The binder covered an extended surface of its target, a tail assembly chaperone: a short loop with a hydrophobic pocket beside it, and a long helix on which nonpolar side chains lay among charged ones. All structures and binding effects described here were computed rather than measured, and they may be mistaken.

Target sequence: MNQREQSWALITLYKRLYKKRYGIDSTMNSYSAQWNFQAILKLKDLSYQQLRDVIEYYFTCDANGHSIDTFFNKYMELNRMRLDLIRDAEKRKQIMAETAERVRRMEERANNSGEAN

Starting minibinder, 93 residues: DKISKEEAISLIKDIIKRYESLSSSFSLDRDEEEIEKGREEIRKELEGLKEKNEEIYEVFKEPIERLLAHPYNKEYRKQYMKDIKRLLKRLKR

Structure prediction before any mutation:
């Protein structure tokens, strides 16, 4: 798929997620959006797959209307946030285990303070 | 100046309740400085606990920092909030 075809596929993805989220069609300018996506791909700021992932991530974020303009203003930050969230989610089990161990040691100290000799 | 475990737990509950309320208005379209100010207030309250009950502070320091790290993702906040509430429930015993 060339960059023009990729740009239209990204627009299609955005429109589908927008309609899923809001129940109505987006009023975005597809012409402008297509040029913006091509520019991102040409400069290699993000790959096609990264852009798909960031669009999907964008719709998991708290936003007022999820406009395409906000996406184009923030896509690099959204990608950084997406990657940070993935790393944090992978570490969640470890963090909770370490926290649980701190609580266990607190409980153990409370029990041991009752020990007499 | 030191406080009991029960008082420290109450402060943590107040902190997370305040953040839950505050974060309900967070949005990518809102003023980032306003969001950061709210997150920093929560951090200051948490740091204030360190002097009062270091043991409880050390339990909640990391979970709360992780809760604060992603202000724009409701699903992430729900996961860490649930974990924090579970820790609070365990410590009551």
């Amino acid at each position: 798929m060339n960059q023009r075809e990729q740009s239209w596929a990204l627009i299609t993805l955005y429109k589908r997620l927008y309609k899923k989220r809001y129940g109505i069609d987006s009023t975005m300018n597809s012409y402008s959006a297509q040029w913006n996506f091509q520019a991102i791909l040409k400069l290699k700021d993000l790959s096609y797959q990264q852009l798909r992932d960031v669009i999907e991530y964008y719709f998991t974020c708290d936003a007022n209307g999820h406009s395409i303009d906000t996406f184009f203003n923030k896509y690099m930050e959204l990608n950084r946030m997406r990657l940070d969230l993935i790393r944090d989610a992978e570490k969640r089990k470890q963090i909770m285990a370490e926290t649980a161990e701190r609580v266990r040691r607190m409980e153990e100290r409370a029990n041991n303070s009752g020990e007499a000799n | 100046d030191k406080i009991s475990k029960e008082e420290a737990i109450s402060l943590i509950k107040d902190i997370i309740k305040r953040y839950e309320s505050l974060s309900s208005s967070f949005s990518l379209d809102r003023d980032e400085e306003e969001i950061e100010k709210g997150r920093e207030e929560i951090r200051k309250e948490l740091e204030g606990l360190k002097e009062k009950n270091e043991e409880i502070y050390e339990v909640f320091k990391e979970p709360i920092e992780r809760l604060l790290a992603h202000p724009y993702n409701k699903e992430y906040r729900k996961q860490y909030m649930k974990d924090i509430k579970r820790l609070l429930k365990r410590l009551k015993r």

At the start, binder loop residue L28 sat among target Y58, C61, A63 and L78, while the backbones of binder L28 and Y72 hydrogen-bonded to that of target D62. The binder's third and fourth helices followed the long target helix as far as R109. Each candidate was made from, and compared with, the best design so far, called the reference.

Relative to the starting design, V59I with Y72V was predicted to strengthen the association. In helix 3, the larger isoleucine kept target V103 and also reached M106. Loop residue V72 kept the backbone bond to target D62 but gave up target M81, which binder L28 picked up. Better hydrophobic packing may explain the gain, though neither substitution was tested alone. Both were carried forward.

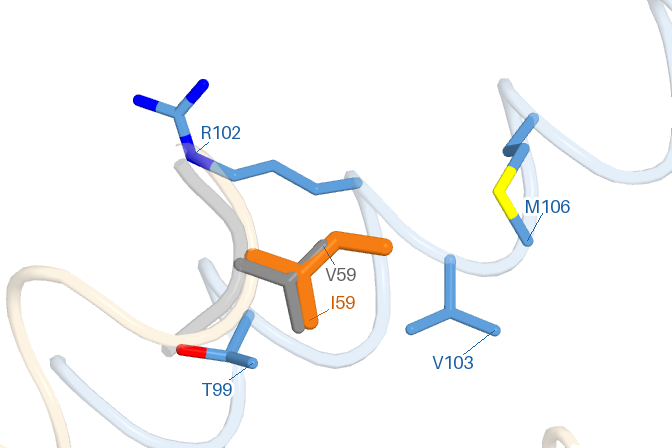
V59I near target T99, R102, V103 and M106, with the old side chain gray, the new one orange and target residues blue. Throughout, dashed lines are the polar contacts of just the one model drawn; the text counts only contacts that most of the models share.

S27T with P63Q seemed to disfavor complex formation in the model. Loop position 27 touched target D62 as before. In helix 3, glutamine exchanged proline's packing against target M96 and T99 for a hydrogen bond to T99, and binder R66 lost its salt bridge to target D88. The new polar contact may not have repaid those losses.

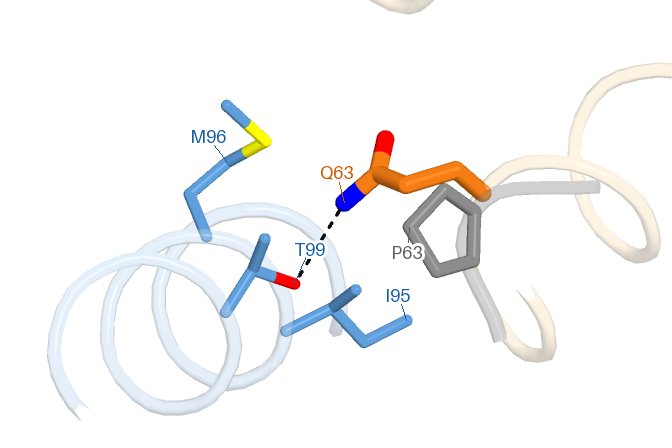
P63Q beside target I95, M96 and T99.

The predicted grip of the I59Y, E62V, R66N and L91I candidate was looser than that of the reference. Tyrosine 59 met target R102 instead of V103, and the short, neutral N66 lost the salt bridge to target D88. Binder V62 stayed on target I95, while I91 added target M106. Either lost contact could have mattered, but the substitutions could not be separated.

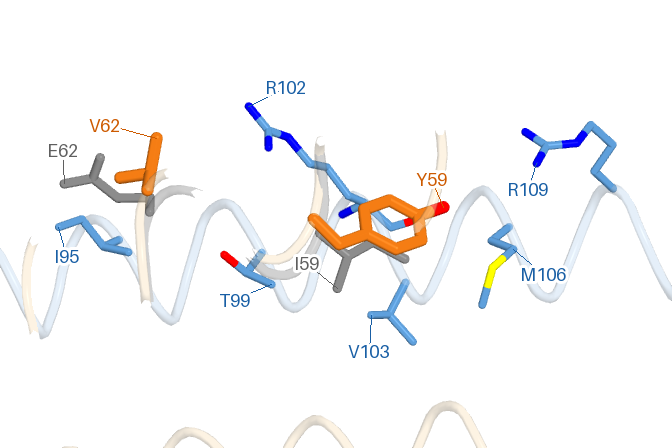
I59Y and E62V with target I95, T99, R102, V103, M106 and R109.

The F26E and E62R candidate was predicted to bind less strongly than the reference. Binder R62 kept target I95 and added a salt bridge to E98, while loop position 26 only grazed target D62 in either form. These contacts did not explain the loss; replacing phenylalanine with a charge might have unsettled the binder's own packing.

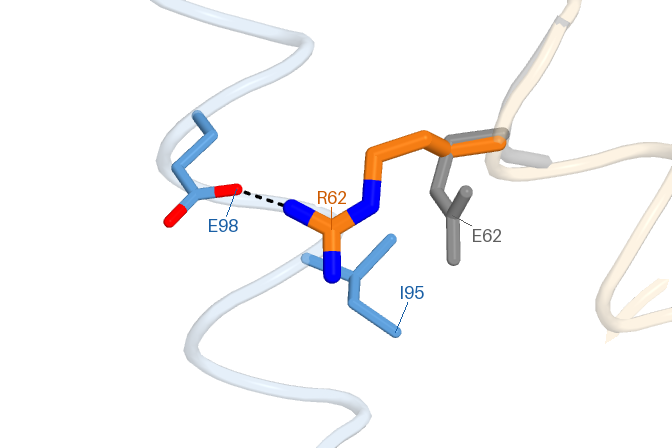
E62R next to target I95 and E98.

With L28Y, D29N, P63Y and R66F, interaction was expected to be strongly disfavored. Binder positions 28 and 29 lost all steady contact, vacating the pocket and releasing the hydrogen bonds to target D62 and N64. The new aromatics on helix 3 both lay against target I95, although F66 could not form the salt bridge to target D88. Disengagement of the loop was the likeliest cause, perhaps because tyrosine was too bulky for the pocket.

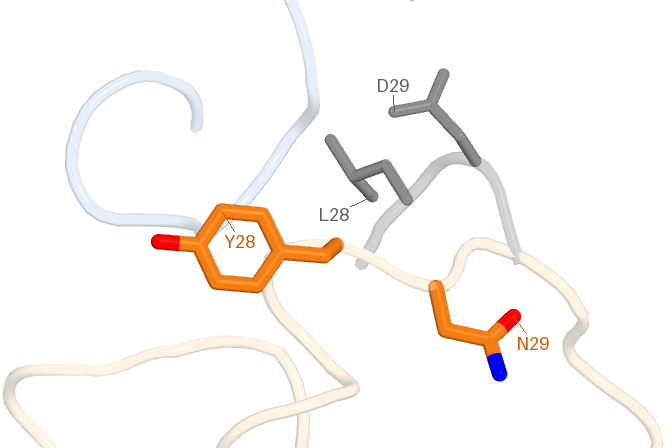
L28Y and D29N, with the old binder laid onto the new pose and no target residue near enough to draw.

For L28K with V72E, the predicted outcome was a large loss of affinity. Binder K28 made no stable contact, and its neighbor D29 let go of target N64. Binder E72 gained a hydrogen bond to target Y57 and packing against C61 and M81, without rescuing the candidate. Burying a charge among nonpolar side chains is costly, which plausibly kept lysine out of the pocket.

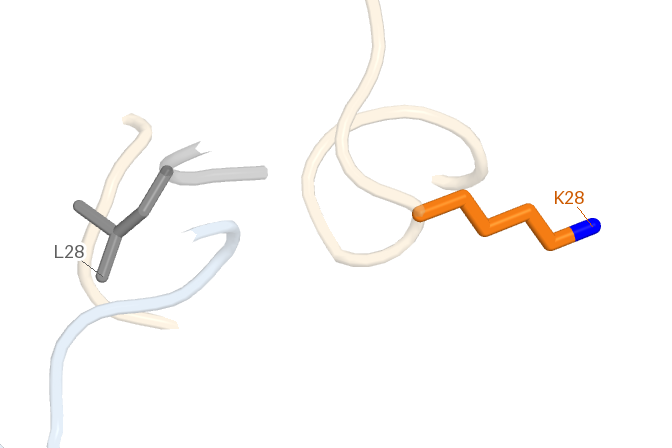
L28K, with the old binder overlaid on the new pose and no target residue within drawing range.

Relative to the reference, D29E with H70Y weakened the computed association. Binder E29 kept its bond to the target N64 backbone and added A63. Loop residue Y70 still lay against target D84, L85 and D88, but its hydrogen bond went to the D84 backbone instead of D88. Histidine may have suited this acidic patch better, though binder S27, L28 and P63 also shed contacts.

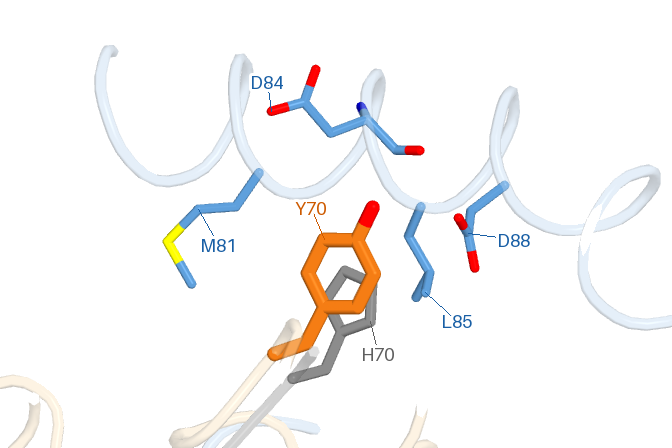
H70Y among target M81, D84, L85 and D88.

R66K with Q79W seemed to leave modelled complex formation unaffected. Lysine preserved the salt bridge to target D88 and the contact with I95, as expected of a conservative exchange, though it lay near the like charge of target K91. In helix 4, W79 reached target R92 with no evident net benefit. The reference was kept.

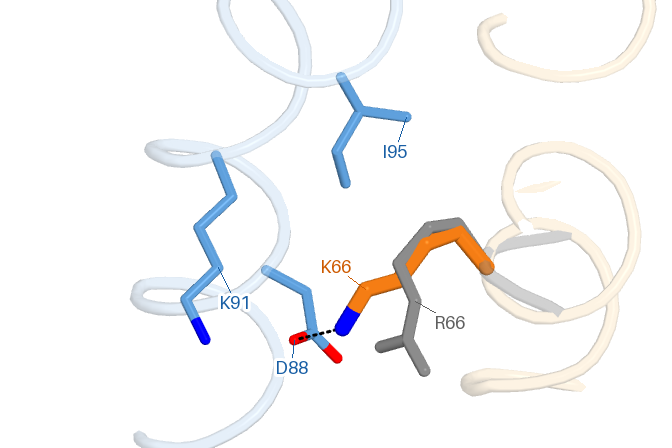
R66K with target D88, K91 and I95.

The predicted grip of the V72F and K74R candidate was neither tighter nor looser than before. Binder F72 covered target C61 and M81, and R74 in helix 4 formed a salt bridge with target D62. However, binder L28 lost target M81, binder S27 lost target D62, and binder P63 lost target M96. Gains and losses may have cancelled, and neither substitution was retained.

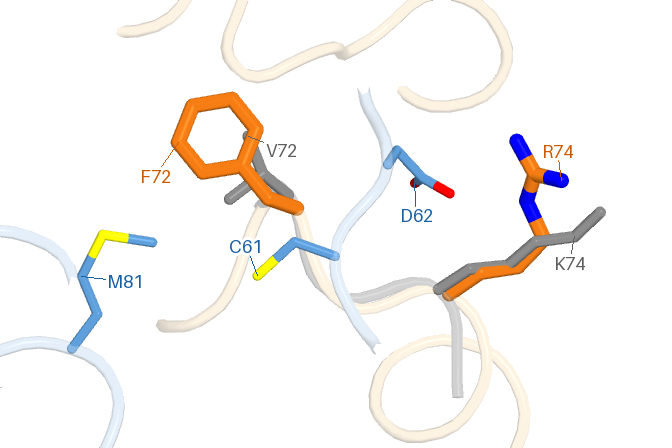
V72F and K74R beside target C61, D62 and M81.

The S27T, D29E, K74R and Y76L candidate appeared in the model to bind less strongly than the reference. Binder T27 stayed on target D62, and E29 spread onto target A63 and T70. Binder R74 again paired with target D62 but approached the positive R21, while L76 kept target L85 and lost D88. Repulsion or the smaller side chain at 76 could have outweighed the added contacts.

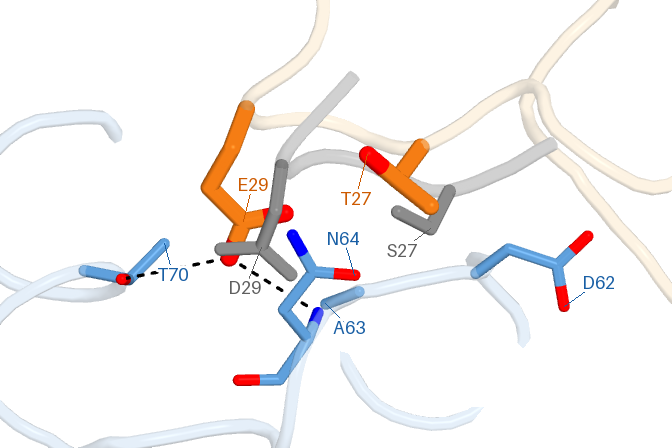
D29E and S27T with target D62, A63, N64 and T70.

With L28V and D29L, interaction was predicted to be disfavored. Valine kept target C61, A63 and the D62 backbone bond but no longer reached Y58, L78 or M81. Binder L29 rested on target N64 and T70 without the former hydrogen bond. The loop stayed docked, which may be why the penalty was smaller than in the candidates with tyrosine or lysine at 28.

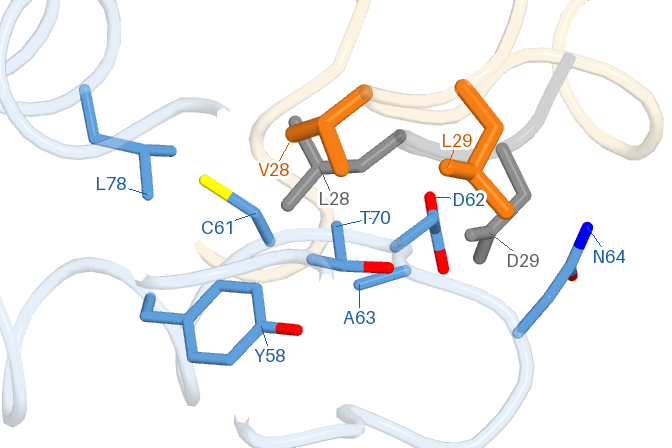
L28V and D29L with target Y58, C61, D62, A63, N64, T70 and L78.

For A69R with P71K, the prediction was a large drop in affinity. Binder R69, in helix 3, gained a salt bridge to target D88, while loop position 71 remained at the fringe of target D62. The contacts lost elsewhere had also been lost in the neutral V72F and K74R candidate, so they explained little. Alanine or proline may have helped to shape this turn of the binder.

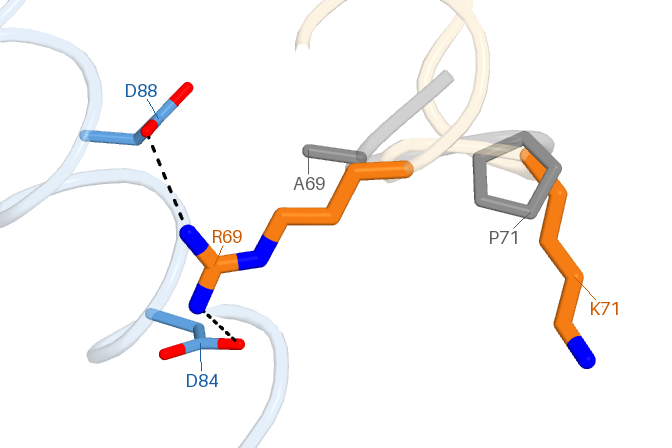
A69R and P71K with target D84 and D88.

Relative to the reference, Q79E with Y80K weakened the predicted association. In helix 4, E79 found no steady partner, and K80 replaced tyrosine's packing against target R92 and M96 with a positive charge near R92. Binder P63 also came away from target M96 and T99. Lost aromatic packing and added repulsion were a plausible explanation.

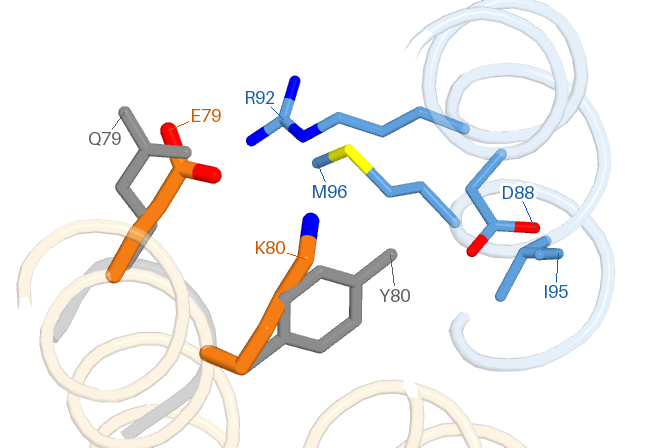
Y80K and Q79E near target D88, R92, I95 and M96.

S27T, D29E, R77K and D83N together seemed to favor complex formation in the model. Binder T27 and E29 both gained target A63, and E29 kept its hydrogen bond to the target N64 backbone. In helix 4, K77 and N83 gave up salt bridges to target D62 and R92, respectively, with N83 remaining on target M96. Closer loop packing may have helped, but S27T and D29E had also appeared in losing candidates, so the source of the gain was unclear. This became the reference.

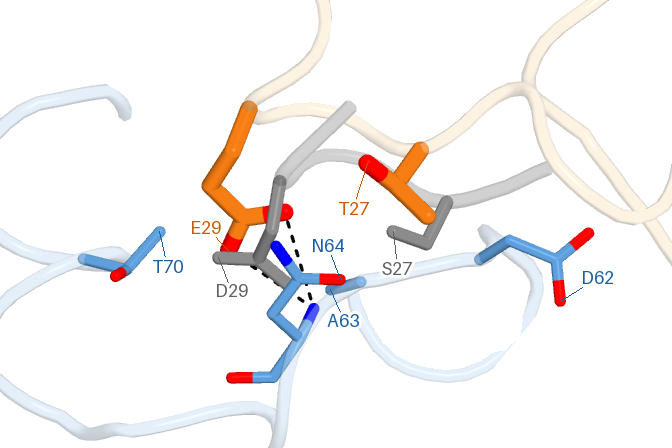
D29E and S27T alongside target D62, A63, N64 and T70.

The computed grip of the E29Q and E75D candidate was about the same as before. Binder Q29 kept the bond to the target N64 backbone and added T70, suggesting that position 29 did not need a charge. Binder D75 retained its packing and backbone hydrogen bond with target T60, a bond that needs no particular side chain. The reference stood.

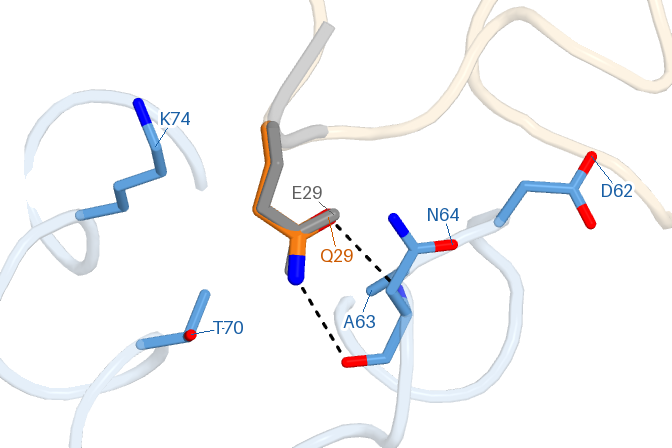
E29Q with target D62, A63, N64, T70 and K74.

The R66M and L87F candidate was predicted to bind more strongly than the reference. Methionine gave up the salt bridge to target D88, removed the repulsion with K91, and settled against R92, I95 and M96. In helix 4, phenylalanine kept target T99 and A100 and added M96 and V103. Binder Y80 also gained packing and a hydrogen bond with target R92. Fuller coverage of the helix's nonpolar face probably helped, and both substitutions were carried forward.

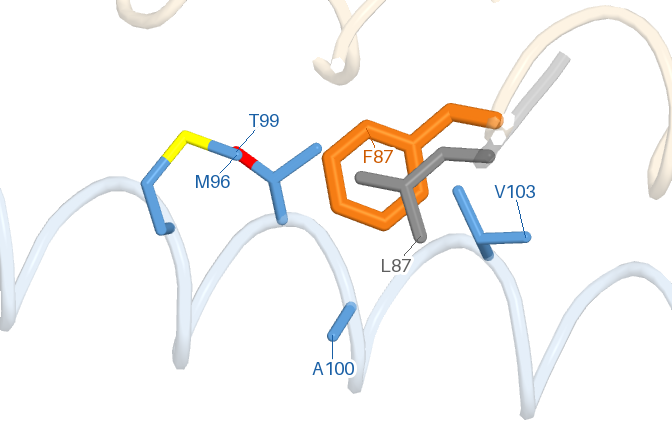
L87F against target M96, T99, A100 and V103.

With E32R, V72T, N73A and F87L, interaction was expected to be disfavored. In helix 2, R32 formed a salt bridge with target E77 but came near the positive R80. Binder T72 lost target C61, A73 lost the hydrogen bond to target T60, and L87 no longer reached target M96 or V103. The result was consistent with a role for phenylalanine at 87 without isolating it.

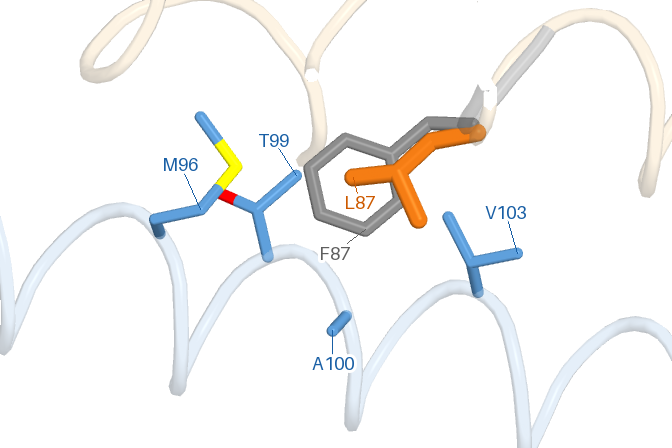
F87L against target M96, T99, A100 and V103.

For T27Y, E55Y, I59D and K74F, the predicted outcome was a steep loss of affinity. Binder Y55 lost both target M106 and the salt bridge to R109. Binder D59 paired with target R102 but also left M106. At the other end, Y27 traded target A63 for N64, and F74 lay along target T60, C61 and D62. Weaker coverage of target M106 may have loosened helix 3, and the reference was kept.

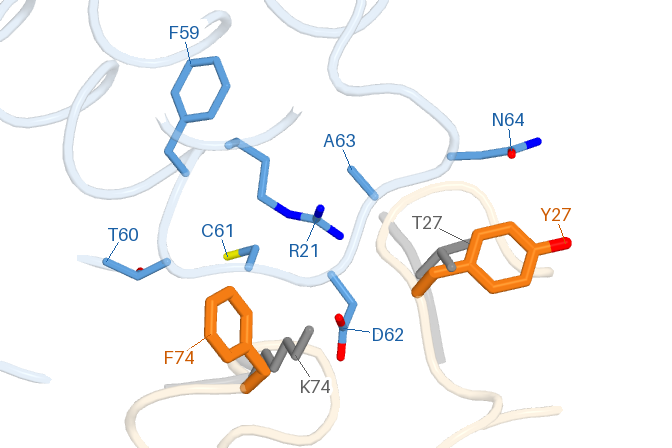
K74F and T27Y with target R21 and the stretch from F59 to N64.

The best design overall was the R66M and L87F candidate, which also carried S27T, D29E, V59I, Y72V, R77K and D83N. It was predicted to bind far better than the starting design, with a confidently modelled interface.

Final sequence: DKISKEEAISLIKDIIKRYESLSSSFTLERDEEEIEKGREEIRKELEGLKEKNEEIYEIFKEPIEMLLAHPVNKEYKKQYMKNIKRFLKRLKR

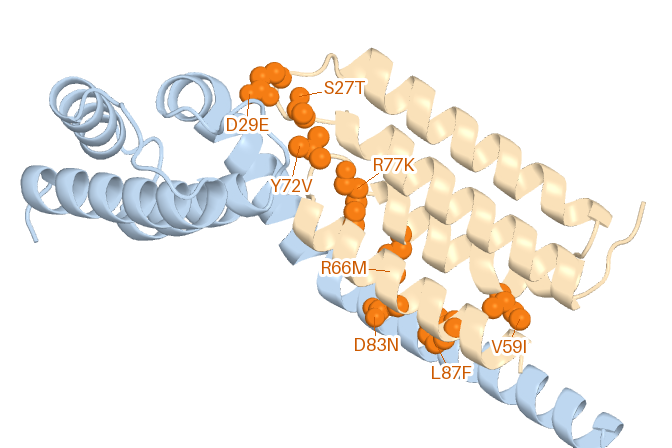
The final complex, with the target pale blue, the binder pale orange and side chains that differ from the start as orange spheres.

At the target's loop and pocket, the predictions favored leucine at binder position 28, reaching target Y58, C61, L78 and M81. Candidates with a smaller, aromatic or charged residue there all fared worse, although each carried other substitutions. Beside it, they favored a hydrogen-bonding side chain at 29, with glutamate and glutamine about equivalent. Backbone bonds from binder 28 and 72 to target D62, and from binder 74 and 75 to target T60, completed this site, along with binder N73 on target T60 and, in the final model, a salt bridge from binder K77 to target D62.

Along the long helix, the predictions favored nonpolar binder residues I59, P63, M66, F87 and L91 over the face running from target I95 to M106. Polar contacts bordered them: binder H70 with target D88, Y80 with target R92, E55 with target R109, and R90 with target E107. The predictions argued against putting charges in place of the packing residues at 28, 59 and 80, and against replacing A69 and P71 together. No candidate whose substituted side chain formed a new salt bridge improved on its reference, so well-fitted hydrophobic packing around an anchored loop appeared to be the better route to predicted affinity.